The surface this binder covers, on a hydrogenase 2 maturation protease from Chloroflexota, runs along an exposed strand, with a proline-containing loop on one side and an arginine-rich helix on the other. Our 80-residue minibinder lays its first strand against the target's strand and rests its second helix alongside.

The target sequence is: MKRARRWVLIGLGHPMRRDDGVGLWVAAQLRAWSGPDGAAIPLGVPDPMALAQAWAGAEIAWIVDAVAASAPPGTLLRIRGDRLLEGPFPQSFSTHGLSAGEALALARTMGAFPRRMVLYGIVGEDFGYGEGFSPAVEASARRLVRRLERTIARLDKIHDKFPPG

The starting binder is: DDDDDDDFIPLDLRYKRLPDGKTIEVRVRAVYKGVKVEATIIFAKGAVTMTVEKSGPSKEASDAAAARVIRLLRALFGVP

Predicted starting complex, target first:
């Protein structure tokens, strides 16, 4: 039985669909930060059960995925909400938004929600078959990794100074 | 921090279940290219509707940026 984690970072996407693999890449870059307090998981295309299990019991879950939307490629979205887990889930996270909604329904049945969820989206340009990212998407993915590294470092410092009782 | 990265479009969502127990209101605050957009999205009886308010430094820049945010929100929430 695993301990509850402070954070979990879940990368979604299809590794053979160009920009749609970017969430996996971000999670893979952050894997070295995994430890007792949190984990970075390149999860892939959502299996609703696997997604629900990945975020179960975490204090915060970060979801990283490509977005097919009317915005310049590489645009970074950060979606937060006070009840994001209870309400309509944003549907346009690539082809994965519907599966995330199913995972949310399963998590309710299992009783194992994260306390908070933040969605990070990177607007993609090329979702064709193959590997590799558009230049704007790659640049934004690298910026997101650096942002998340700083966030994780801050959480580790706060945890060390104010341990859970 | 969030303030150090101009490339992010922060979307802050506030959910409210209305007294009928069946209607969900989502208030969305978004910032894009200096334009603040606030949208109210109503999920009721299998329908989704959205109303929008905006503010920004100039009318033309505000209209263009808001149009992009509105299209983004329609895609994210399945608004027709």

Every structure and outcome here is computed, so statements about binding are predictions that no experiment has tested. Each mutant is compared with the working design, the best so far, and edits always name binder residues.

We begin with F43H, which ranks about level with the starting design. F43, on the binder's third strand, rests against target P88, while the more polar histidine finds no lasting partner. That contact seems dispensable, and we keep phenylalanine.

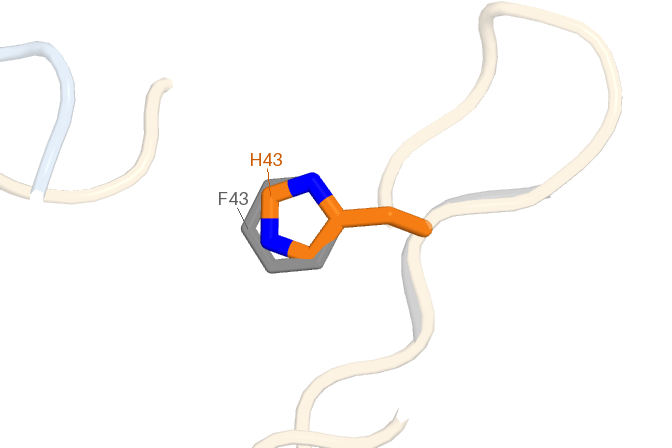
F43H, with the old binder overlaid on the new pose and no target residue near enough to draw; close-ups show old side chains gray, new ones orange and target residues blue. Only one of the repeated predictions is pictured each time, with dashes for its possible hydrogen bonds; the text goes by what most predictions agree on, which may be fewer bonds.

Y15E leaves predicted binding essentially unchanged. This first-strand tyrosine lies across target R83, L84, G87 and P88 and hydrogen-bonds to D82 and P88. Glutamate trades all that for a bond to the target's G87 backbone, while binder D5 gains a salt bridge to target R78, perhaps compensating. Tyrosine stays.

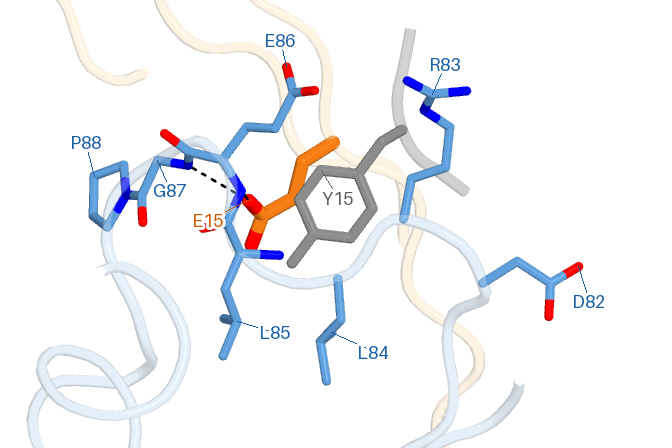
Y15E beside the target loop from D82 to P88.

L11I ranks higher. Both side chains, in the binder's first strand, touch target I79, and the backbone bonds to target R78 and R80 persist. Binder R14 also gains contact with target D82. Isoleucine branches close to the backbone and favors strands, so it may steady the pairing. This mutant becomes the working design.

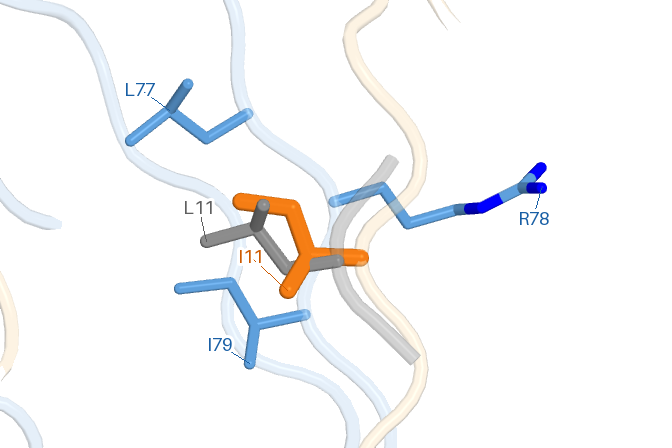
L11I with target L77, R78 and I79.

With F8Y, the score hardly moves. F8, in the loop before the binder's first strand, nestles among target L76, R78, Y120, L144 and R147. Tyrosine adds a hydrogen bond to R78 but lets go of Y120 and L144, and binder Y15 loses its bond to target D82. The exchange appears even, and we leave it behind.

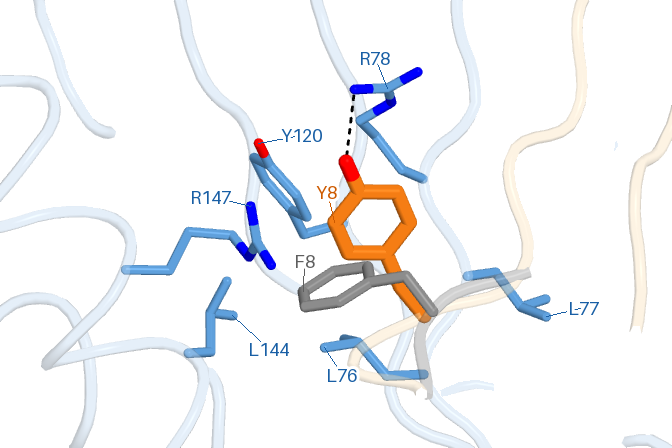
F8Y among target L76, R78, Y120, L144 and R147.

For L13H, predicted binding is much weaker. Histidine preserves this strand position's backbone bonds to target R80 and D82, adds a bond to the R80 backbone and touches L84, but gives up leucine's contact with I79. Binder Y15 also loses its hydrogen bonds, and binder L76 leaves target P90. A polar ring is probably a poor substitute in this greasy spot, so leucine remains.

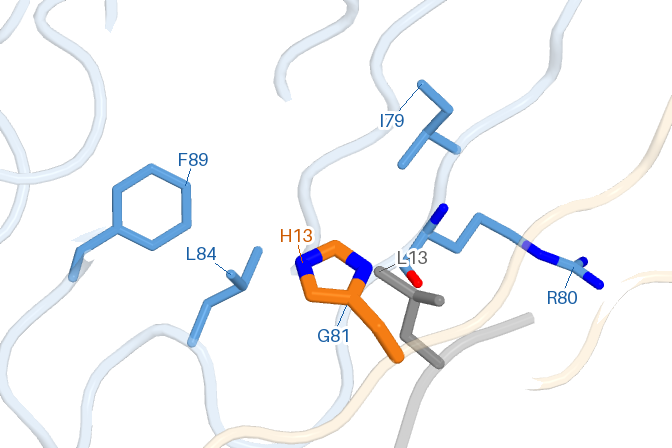
L13H near target I79, R80 and L84.

L76Y is far inferior by the score. In the working design, this leucine on the binder's second helix touches target L77 and P90. Tyrosine reaches I79, P90 and F93 and retains the backbone bond to Q91, yet binder residues 13 to 15 lose contacts with target D82. The larger ring may disturb the strand pairing, and we discard it.

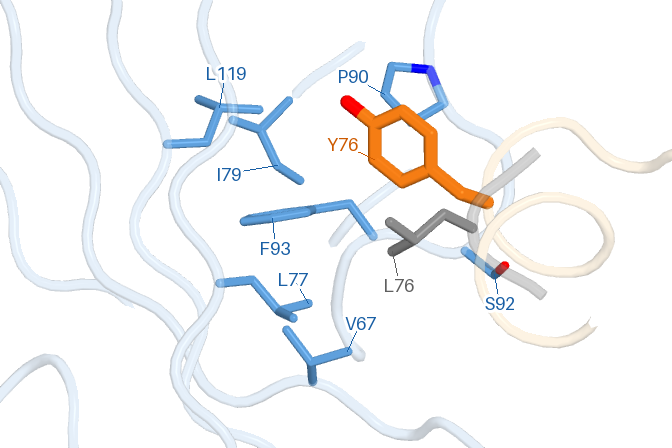
L76Y amid target L77, I79, P90 and F93.

L13E ranks far lower and is dropped. Where leucine touches target I79 and pairs with R80 and D82, glutamate yields no reliable binding arrangement at all. We cannot read new contacts from that, but burying a charge against a hydrophobic patch would plausibly be costly.

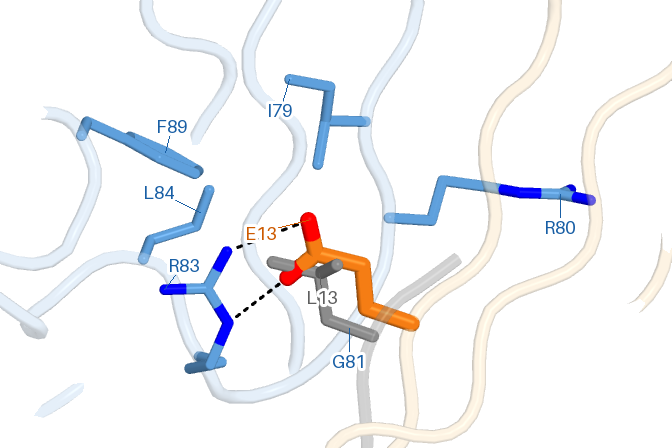
L13E with target I79, R80, L84 and F89.

L13I is expected to hurt, though less than histidine or glutamate. The contact with target I79 and the backbone bonds to R80 and D82 survive, and only binder Y15's bond to D82 disappears. I infer that position 13 depends on leucine's shape as well as its hydrophobicity, and we keep it.

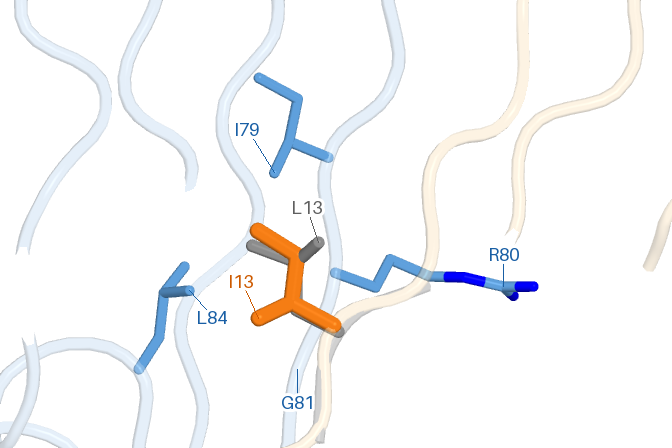
L13I next to target I79, R80, G81 and L84.

D12P makes predicted binding much weaker. Aspartate, in the middle of the binder's pairing strand, forms a salt bridge with target R80; with proline, the complex cannot be placed with confidence. Proline removes the charge and a backbone NH while restricting the strand's shape, and we cannot separate those effects. D12 stays.

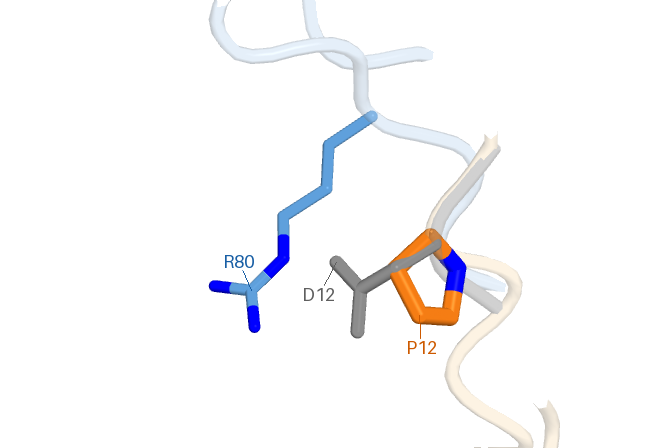
D12P opposite target R80.

R14K comes out roughly even. Arginine at this strand position lies against target D82 and forms a salt bridge, whereas lysine only grazes it, and binder L76 loses contact with target P90. The bridge apparently contributes little, and the working design is unchanged.

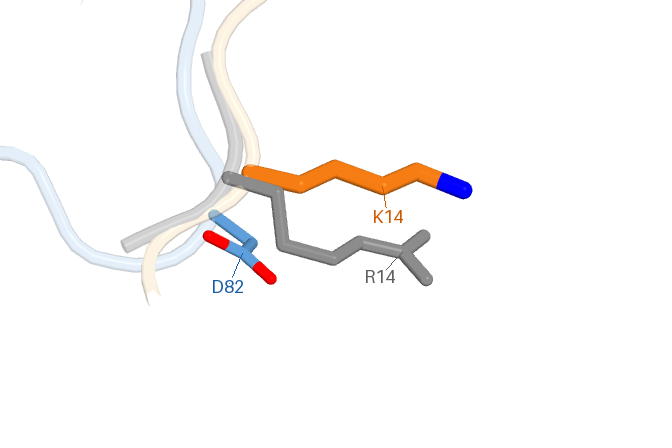
R14K opposite target D82.

P10Q is superior by the score, and we carry it forward. Proline and glutamine both just brush target R78, and binder R14 and Y15 actually lose contacts with target D82, so the contacts do not explain the gain. One possibility is that removing proline lets the binder's first strand adopt a more regular shape.

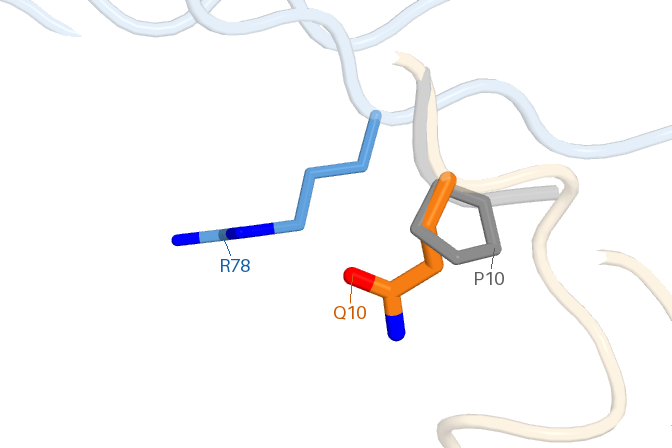
P10Q beside target R78.

F43V neither helps nor hurts in the prediction. Valine still touches target P88, binder V26 joins it there, and binder Q10 settles against target R78. As with histidine, position 43 looks tolerant, but we do not adopt the edit.

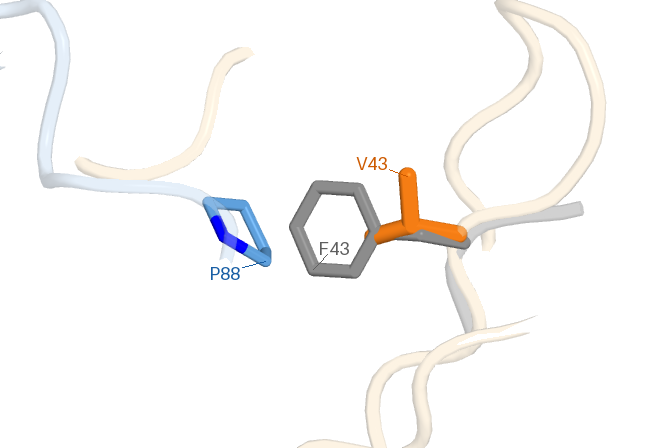
F43V with target P88.

F77S ranks about the same. Serine, on the binder's second helix, abandons phenylalanine's contact with target P90. Binder F8 also loses contact with target R78, and binder Y15 and A75 lose bonds to target P88 and S92. Why these losses cost so little is unclear; phenylalanine stays.

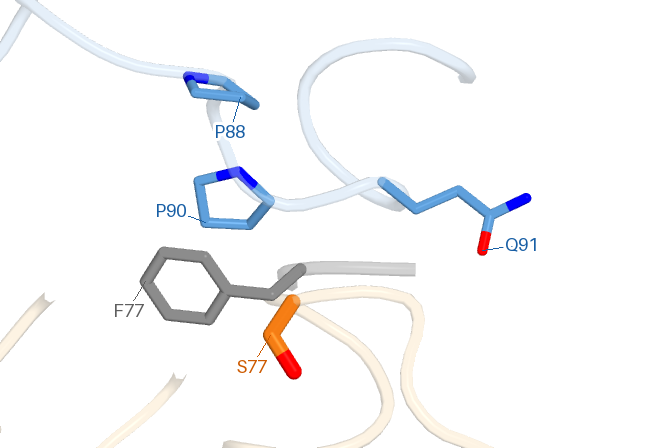
F77S near target P88, P90 and Q91.

Predicted binding holds steady with Q10N. The shorter amide hydrogen-bonds to target R78, which glutamine scarcely reaches. The similar outcome fits the idea that being rid of proline matters more than the choice of amide, and we retain glutamine.

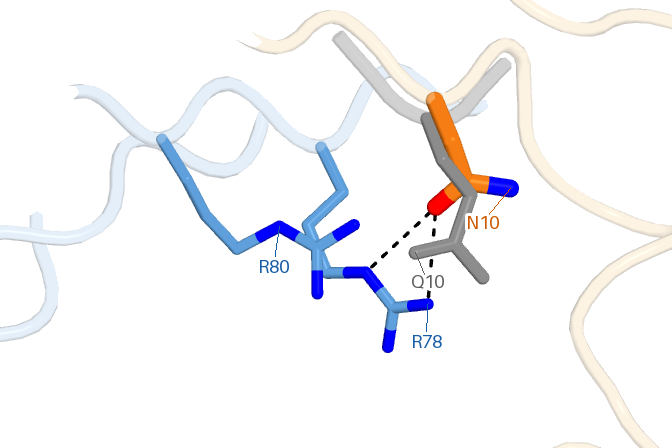
Q10N with target R78 and R80.

L72V is expected to help and joins the working design. Valine, on the binder's second helix, maintains leucine's contact with target L77, while binder L76 now reaches target I79. The smaller side chain may allow the helix to sit more snugly.

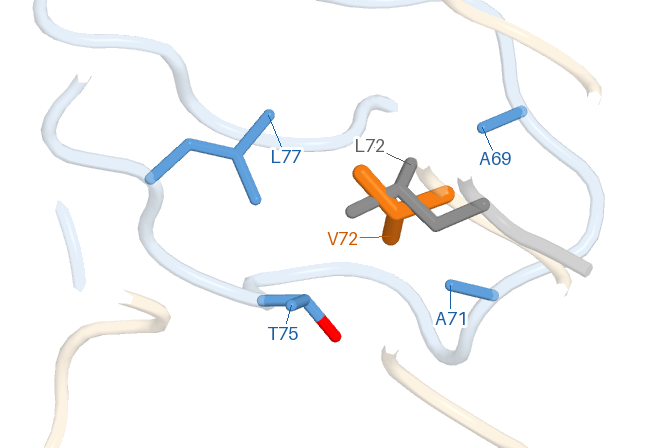
L72V among target A69, A71, T75 and L77.

I9Q ranks much lower. Isoleucine, early in the binder's first strand, lies against target T75 and L77 and makes backbone bonds to target L76 and R78. Glutamine retains only the pairing with L76, and the binder shifts. Binder Q10 picks up target L76 and R147, and binder I11 touches T75, but binder F8 leaves target Y120 and L144, and binder D4 loses its salt bridge to R150. Isoleucine probably holds the strand in position, so we keep it.

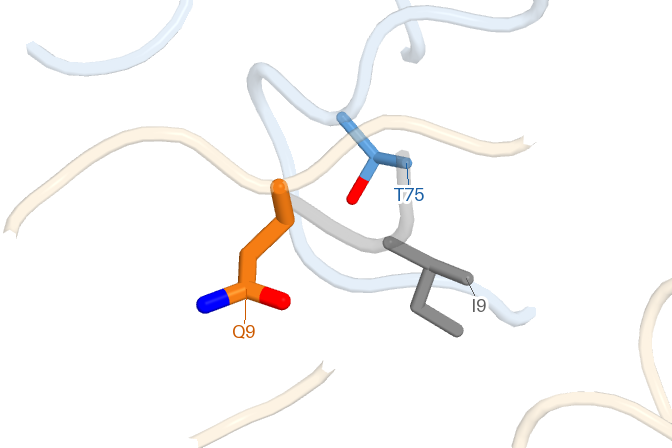
I9Q near target T75, with the old binder overlaid on the new pose.

The best design overall therefore carries P10Q+L11I+L72V. It ranks far higher than the start, and its interface is predicted with confidence.

Its sequence is: DDDDDDDFIQIDLRYKRLPDGKTIEVRVRAVYKGVKVEATIIFAKGAVTMTVEKSGPSKEASDAAAARVIRVLRALFGVP

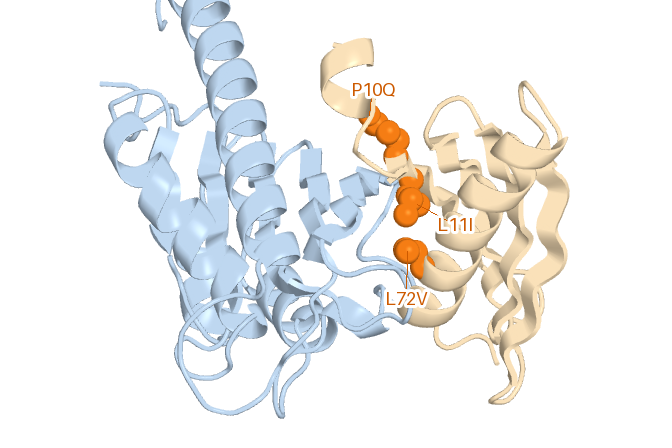
The whole final complex, with the target pale blue, the binder pale orange and the side chains changed from the start as orange spheres.

So what does this target want? The predictions favor a binder strand paired along target L76 to D82, with hydrophobic side chains covering target T75, L77 and I79: isoleucine at binder positions 9 and 11, and leucine at 13. Between them, they favor an amide over proline at 10, and aspartate over proline at 12, facing target R80. On the binder's second helix they prefer modest aliphatic side chains, valine at 72 and leucine at 76.

The modelled interface also sets an aromatic ring at binder position 8 against the target's helix and strand, and pairs binder D4, D5 and D7 with target R150, R147 and R143, although those aspartates are never varied. Binder positions 14, 15, 43 and 77 tolerate the substitutions tried. What the predictions advise against is proline in the pairing strand, polar or charged side chains at 9 or 13, even the subtle switch to isoleucine at 13, and a bulky tyrosine at 76.